# Fitting an antibody to PRTRC system protein C

The surface covered by this antibody Fv spans an exposed strand edge, a neighboring helical stretch and part of the C-terminal tail of its target, PRTRC system protein C from Gammaproteobacteria. All structures and binding effects described here are computed predictions, and none is measured.

Target sequence: MTTNTITLVRVFKMGAVRLADPAPGVPAEEAVKLYAAAYPHLANAALGEPQVIGEELHYPVVLPDVKTKG

Starting antibody: VH: EVQLVESGGGLVKPGGSLRLSCAASGFTFSDFDMHWVRQTPEKRLEWVATIFFDGDYTYFPDSVKGRFTISRDNAKNSLYLQMNSLRAEDTAVYYCARLVTGILVDESQIETVWGQGTTVTVSS VL: DIVMTQTPLSLSVTPGQPASISCKSSQRLSRGHRYALLNWYLQKPGQSPQLLIYYGSNRYSGVPDRFSGSGSGTDFTLKISRVEAEDVGVYYCMQSTQMPLTFGGGTKVEIK

Folding the sequences together gives this model.
Amino acid sequence: MTTNTITLVRVFKMGAVRLADPAPGVPAEEAVKLYAAAYPHLANAALGEPQVIGEELHYPVVLPDVKTKG
Amino acid sequence: EVQLVESGGGLVKPGGSLRLSCAASGFTFSDFDMHWVRQTPEKRLEWVATIFFDGDYTYFPDSVKGRFTISRDNAKNSLYLQMNSLRAEDTAVYYCARLVTGILVDESQIETVWGQGTTVTVSS
Amino acid sequence: DIVMTQTPLSLSVTPGQPASISCKSSQRLSRGHRYALLNWYLQKPGQSPQLLIYYGSNRYSGVPDRFSGSGSGTDFTLKISRVEAEDVGVYYCMQSTQMPLTFGGGTKVEIK
Repeated sequence: MTTNTITLVRVFKMGAVRLADPAPGVPAEEAVKLYAAAYPHLANAALGEPQVIGEELHYPVVLPDVKTKG
Repeated sequence: EVQLVESGGGLVKPGGSLRLSCAASGFTFSDFDMHWVRQTPEKRLEWVATIFFDGDYTYFPDSVKGRFTISRDNAKNSLYLQMNSLRAEDTAVYYCARLVTGILVDESQIETVWGQGTTVTVSS
Repeated sequence: DIVMTQTPLSLSVTPGQPASISCKSSQRLSRGHRYALLNWYLQKPGQSPQLLIYYGSNRYSGVPDRFSGSGSGTDFTLKISRVEAEDVGVYYCMQSTQMPLTFGGGTKVEIK
């Protein structure tokens, strides 16, 4: 797909799973933490270097060495 | 032909242990979080455990925390539930499941499957 | 925990007539997300649960269009426009907005 827009759709990658941006317009590191209620280990997540893939801007989720027991 | 097949259920006395297994096929097992959900004799559905795709993160409701352990072997496409210190209220049909959770950008990743279930009866 | 309350507990429906099932959550299911993280399942007699609706209103692949989901916030509805014999079973809502994942108590649908 080809686009002339100046805005890419943000995607958060958790392994092979691609999560939608829950809050467009919010800084990416704040936005990903909105998933923490359903994915508690994301409360402490950081983001790696984003990459453009097609029309998407992919932020890999980087977790500290913290394990959650739910 | 996505499929999950549970095994390992049976009759056990209170305080006993059982280990449930779930064999997955027809999808890339290591890409997906996996869940155990149980159905009580009263037909209530209760979430029991989640393990994330890489095996490093697990979650449990308070009712089973400390007694149940979930694990996976991605090389064998297998999911496990170790149940210790079993109680009468743990009597249920146990399903392994791949659930739709989170907001997935790819419609092709919106796929769900439940096994046929395996019955655990905890009785004196 | 988010408590999911379904009503009614059972329905007896004449074939071809509509049915409506309510699911209310104790907390909003649309926290910062565009979609409510609410799923509807049908468990037919002798079978495991099967997904009907995800994200509050999206029909899962292969689900007939007589099934529709609606609602937002805390109030959600599953409608069957014309109940058929194959629709008999127990319907459950489930939220995945936060851990623990929680289900409604179920609504049994029967044909009279």

Residues are numbered sequentially along each chain, not by an antibody scheme.

## The strand edge and its adjoining loop

What does heavy-chain Q109V do in CDR-H3, where Gln109 hydrogen-bonds to the backbone of target Ala16 and Arg18?

The variant ranks lower than the start, which remains the running best. No reliable pose emerges, but valine has no polar side-chain group, so lost hydrogen bonding is a plausible cause.

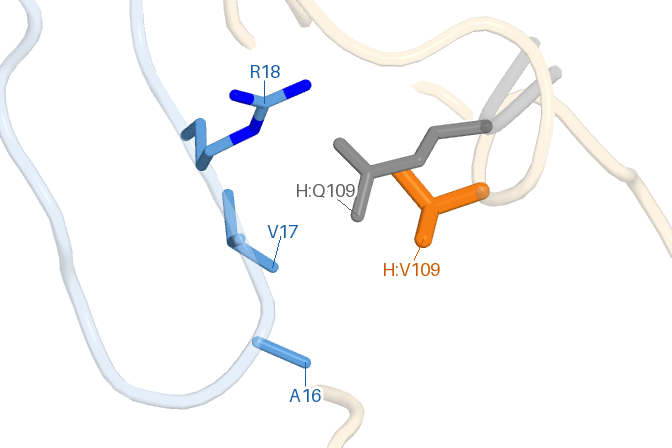
Heavy-chain Q109V is shown with the old side chain gray, the new one orange, and target Ala16, Val17 and Arg18 blue. Throughout, dashed lines are the polar contacts of just the one model drawn; some don't hold up in repeat predictions, and the text doesn't count them.

How does heavy-chain I103P fare, given that Ile103 in CDR-H3 rests against target Ala20 and shares a backbone hydrogen bond with it?

It ranks lower, and its placement is uncertain. Proline lacks an amide hydrogen and restricts the backbone, which probably hinders pairing with the target strand.

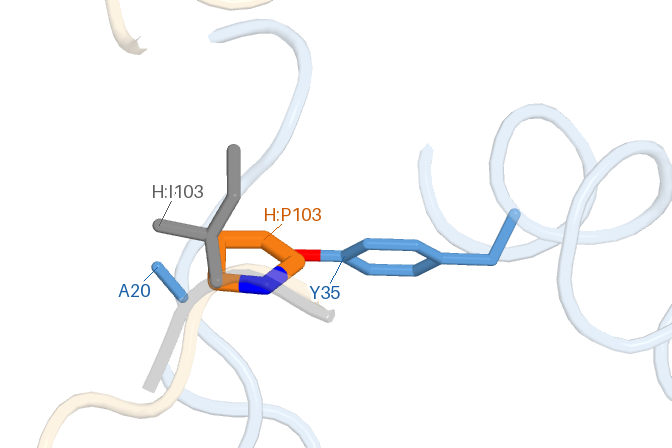
Heavy-chain I103P appears with target Ala20 and Tyr35.

What if heavy-chain I103P and Q109E come together, replacing the residues that meet target Ala20, Ala16 and Arg18?

The pair ranks lower, with no dependable structure. Glutamate cannot donate hydrogen bonds as glutamine does, but the proline is unfavorable alone, so glutamate's share is unknown.

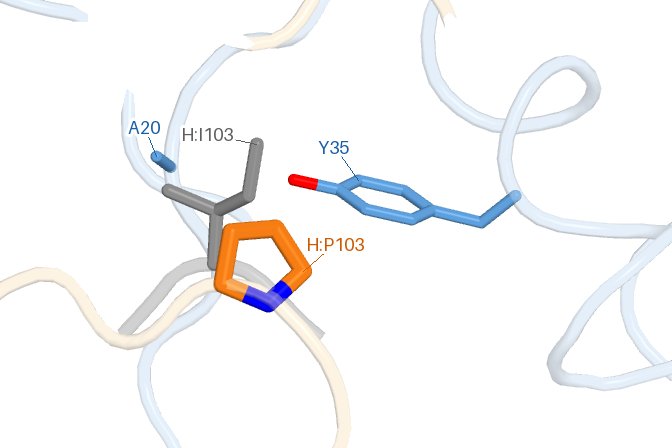
Heavy-chain I103P, from the paired mutations, is drawn with target Ala20 and Tyr35.

What follows from heavy-chain D31L in CDR-H1, where Asp31 lies against target Ala16?

The design ranks lower. Its pose is too uncertain for contacts to explain why, though a partly exposed site may suit a polar residue better.

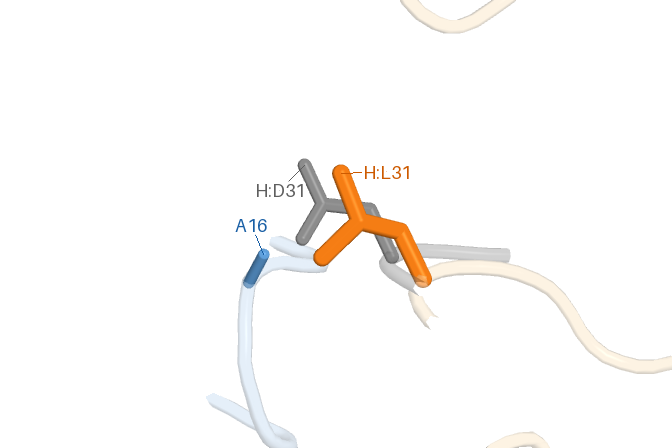
Heavy-chain D31L sits beside target Ala16.

## The helical face

How does light-chain M99Y affect CDR-L3, where Met99 touches target Pro40 and makes a backbone hydrogen bond with target Ala37?

This mutation ranks lower and yields no trustworthy pose. Tyrosine could make the same backbone bond, so the difficulty may be fitting a rigid ring in place of flexible methionine.

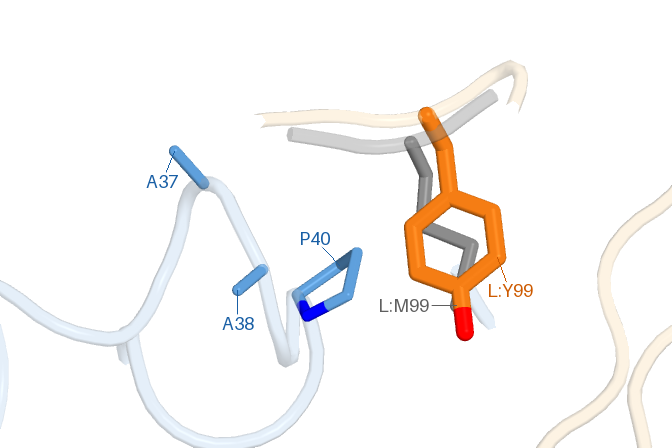
Light-chain M99Y is shown with target Ala37, Ala38 and Pro40.

What happens with heavy-chain G102F, at a CDR-H3 glycine that only grazes target Leu19 and Tyr39?

It ranks higher and becomes the running best. The new ring nestles among target Met14, Leu19, Tyr35, Tyr39 and Leu42, apparently filling a hydrophobic pocket between strand and helix that glycine leaves empty. Heavy-chain Asp33 and Tyr59 also gain contact with target Tyr39, while light-chain Met99 loses target Pro40.

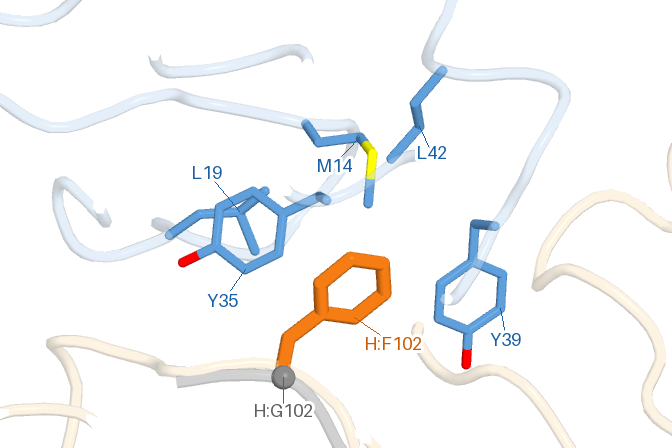
Heavy-chain G102F is drawn among target Met14, Leu19, Tyr35, Tyr39 and Leu42.

What about heavy-chain Y59I in CDR-H2, where Tyr59 lies across target Tyr39, Pro40 and His41 and hydrogen-bonds to that histidine's backbone and side chain?

The result ranks lower than the running best. Of those partners, isoleucine keeps only target Tyr39. Its shorter reach and missing hydroxyl probably outweigh a hydrogen bond gained between heavy-chain Gln109 and the backbone of target Arg18.

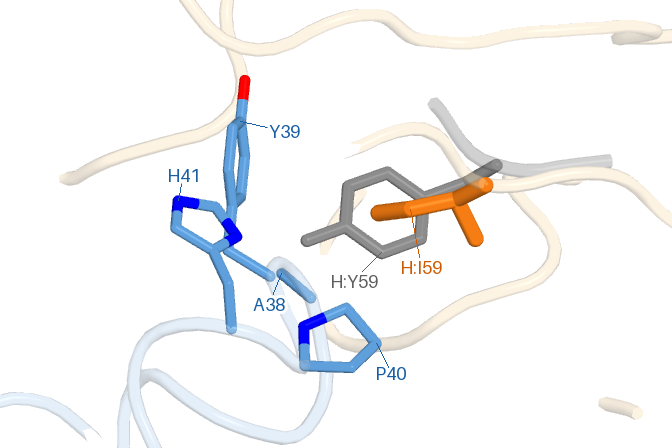
Heavy-chain Y59I appears with target Ala38, Tyr39, Pro40 and His41.

What does light-chain S96P do at a CDR-L3 serine that just brushes target Ala38?

It ranks far lower, and the complex cannot be modelled with confidence. With so little direct contact to lose, the likelier cause is that proline distorts the loop.

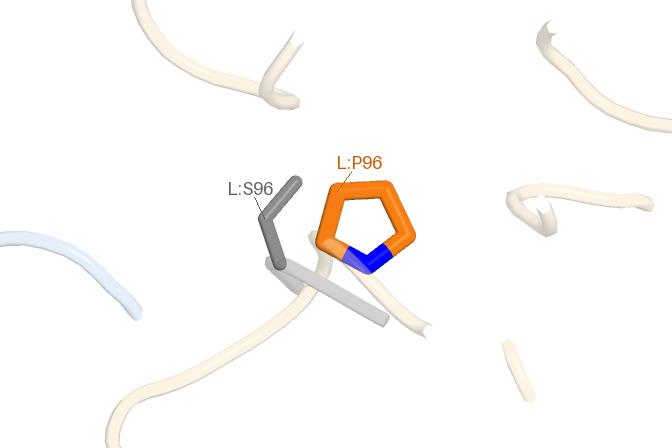
Light-chain S96P is shown with no target residue near enough to draw.

## Across the heavy-chain footprint

How does heavy-chain V105I compare, when Val105 in CDR-H3 contacts target Val11, Arg18 and Ala20 and pairs with the backbone of that arginine?

The rank is about the same, so valine stays. Isoleucine keeps these contacts and adds target Leu19, while heavy-chain Tyr59 loses its bond to the backbone of target His41. Either beta-branched side chain seems to suit this strand pairing.

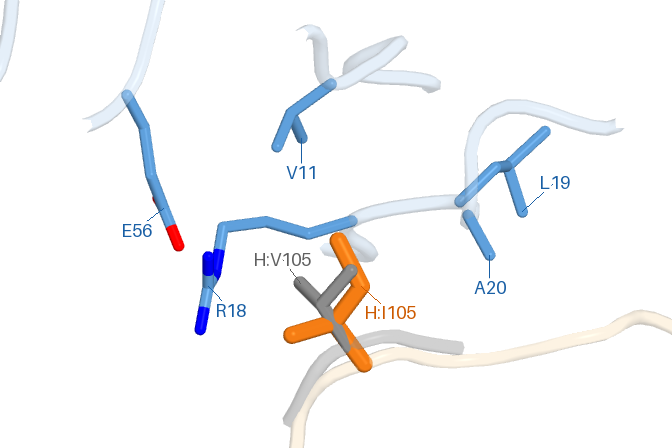
Heavy-chain V105I is drawn with target Val11, Arg18, Leu19, Ala20 and Glu56.

What comes of heavy-chain D54Y with light-chain R31G, when Asp54 in CDR-H2 has no consistent partner and Arg31 in CDR-L1 only skims target Pro22 and Leu34?

Together they rank lower. The tyrosine reaches target Met14, Gly15 and Leu63 and bonds to the backbone of target Val61, while the glycine grazes target Leu34. However, heavy-chain Asp31 loses target Ala16, heavy-chain Phe102 loses target Leu42, and heavy-chain Phe53 trades target Gly15 for Val17. The new contacts may unsettle existing ones, but this trial cannot separate the two mutations.

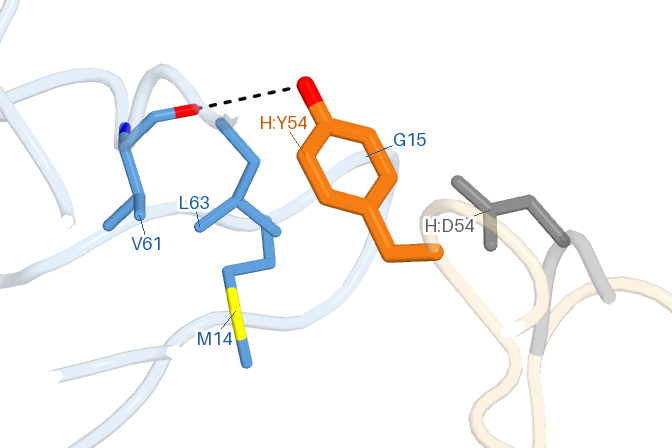
Heavy-chain D54Y is shown with target Met14, Gly15, Val61 and Leu63, with the old binder laid onto the new pose.

What is the effect of heavy-chain D33E in CDR-H1, where Asp33 touches and hydrogen-bonds to target Tyr39?

The longer acid ranks lower. It keeps both interactions, although heavy-chain Val105 loses target Val11. The local contacts do not explain the drop.

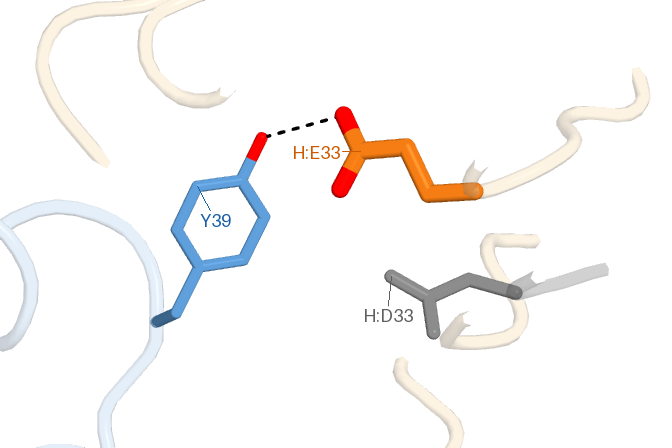
Heavy-chain D33E sits beside target Tyr39.

How do heavy-chain F52Y and D106I fare together, given that Phe52 in CDR-H2 contacts target Met14, Tyr39, His41 and Leu63, and Asp106 in CDR-H3 forms a salt bridge with target Arg18?

This design ranks far lower and has no reliable pose. Isoleucine cannot form the salt bridge, and tyrosine may force a hydroxyl into a snug site. Either or both could be responsible.

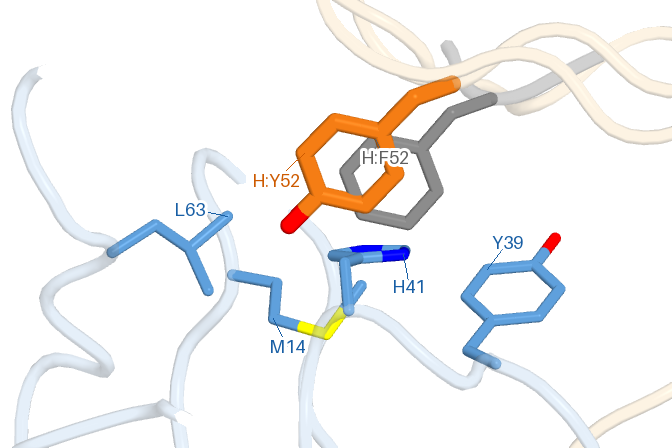
Heavy-chain F52Y appears with target Met14, Tyr39, His41 and Leu63.

## The rim of the interface

What does light-chain Q98N change in CDR-L3, where Gln98 leans on target Ala37?

The rank hardly moves, and the running best stands. The shorter asparagine only brushes target Ala37 and Ala38, suggesting that glutamine's contact contributes little.

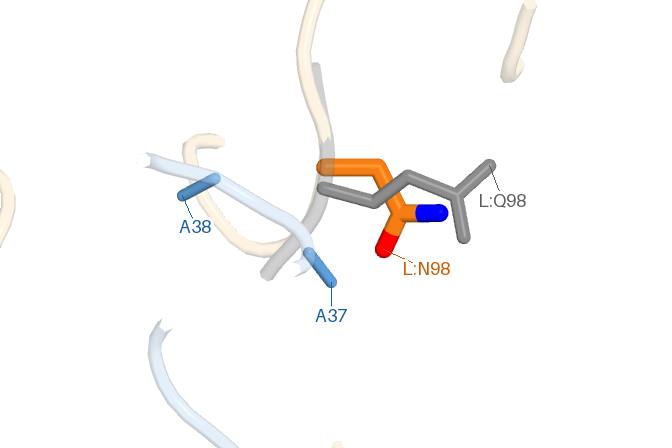
Light-chain Q98N is drawn with target Ala37 and Ala38.

And heavy-chain D56Y, at a CDR-H2 aspartate in faint contact with target Val66?

It ranks about level and is not kept. Tyrosine settles against target Val66, but covering this peripheral residue seems to add little.

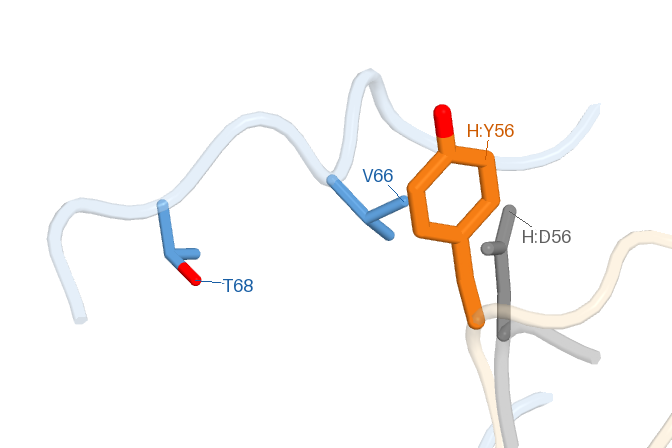
Heavy-chain D56Y is shown with target Val66 and Thr68.

What happens when light-chain H33L and Q98N are combined, replacing His33 in CDR-L1, which has no stable target contact, and Gln98, which touches target Ala37?

The pair ranks higher, and both mutations enter the running best. The leucine lies against target Leu34 and Tyr35, while the asparagine again grazes target Ala37 and Ala38. Heavy-chain Ile103 shifts its packing from target Ala20 to Pro22, and its backbone bonds to target Tyr35. Light-chain Arg34 gains a bond to the backbone of target Asp21, while heavy-chain Asp33 loses target Tyr39. Since Q98N alone is neutral, leucine covering a hydrophobic patch is the likely source of the gain, though the two could cooperate.

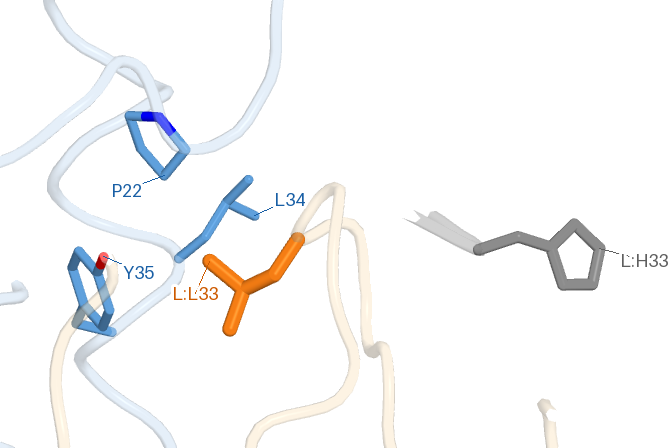
Light-chain H33L appears with target Pro22, Leu34 and Tyr35, with the old binder laid onto the new pose.

How does light-chain R31F fare in CDR-L1, where Arg31 now lightly touches target Leu34 and Ala37?

It ranks lower. The ring meets target Pro22, Leu34 and Tyr35, but light-chain Leu33 loses the latter two and heavy-chain Ile103 loses the first. Heavy-chain contacts gained with target Val17, Ala20 and Tyr39 do not compensate. Phenylalanine seems to compete for a patch that is already covered.

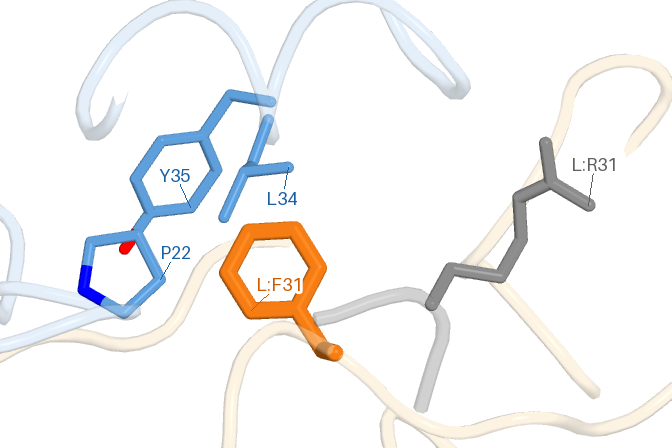
Light-chain R31F is drawn with target Pro22, Leu34 and Tyr35, with the old binder laid onto the new pose.

## The whole interface

The best design carries heavy-chain G102F with light-chain H33L and Q98N. It ranks far higher than the start, and its interface is predicted with moderate confidence.

Final antibody: VH: EVQLVESGGGLVKPGGSLRLSCAASGFTFSDFDMHWVRQTPEKRLEWVATIFFDGDYTYFPDSVKGRFTISRDNAKNSLYLQMNSLRAEDTAVYYCARLVTFILVDESQIETVWGQGTTVTVSS VL: DIVMTQTPLSLSVTPGQPASISCKSSQRLSRGLRYALLNWYLQKPGQSPQLLIYYGSNRYSGVPDRFSGSGSGTDFTLKISRVEAEDVGVYYCMQSTNMPLTFGGGTKVEIK

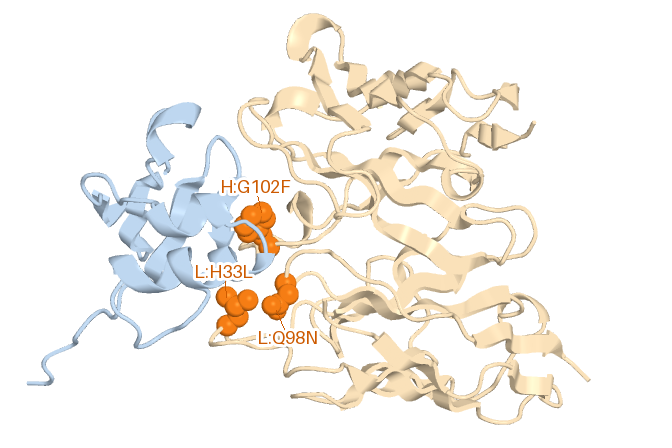
The final complex shows the target in pale blue and the binder in pale orange, with side chains that differ from the start as orange spheres.

The predictions favor hydrophobic side chains where the target has uncovered hydrophobic surface: phenylalanine at heavy-chain 102 for the pocket between strand and helix, and probably leucine at light-chain 33 for target Leu34 and Tyr35. Along the strand edge, they favor backbone pairing through heavy-chain Ile103 and a valine or isoleucine at heavy-chain 105. Heavy-chain Tyr59 supplies a ring and hydroxyl for target His41. Heavy-chain Phe52 and the salt bridge from heavy-chain Asp106 to target Arg18 look worth keeping, although they are only changed together.

Heavy-chain Asp31, Asp33 and Gln109 and light-chain Met99 are preferred over the replacements tried, whereas heavy-chain 56 and light-chain 98 tolerate theirs. The predictions disfavor proline at heavy-chain 103 or light-chain 96, and they suggest avoiding large rings that gain contacts at their neighbors' expense.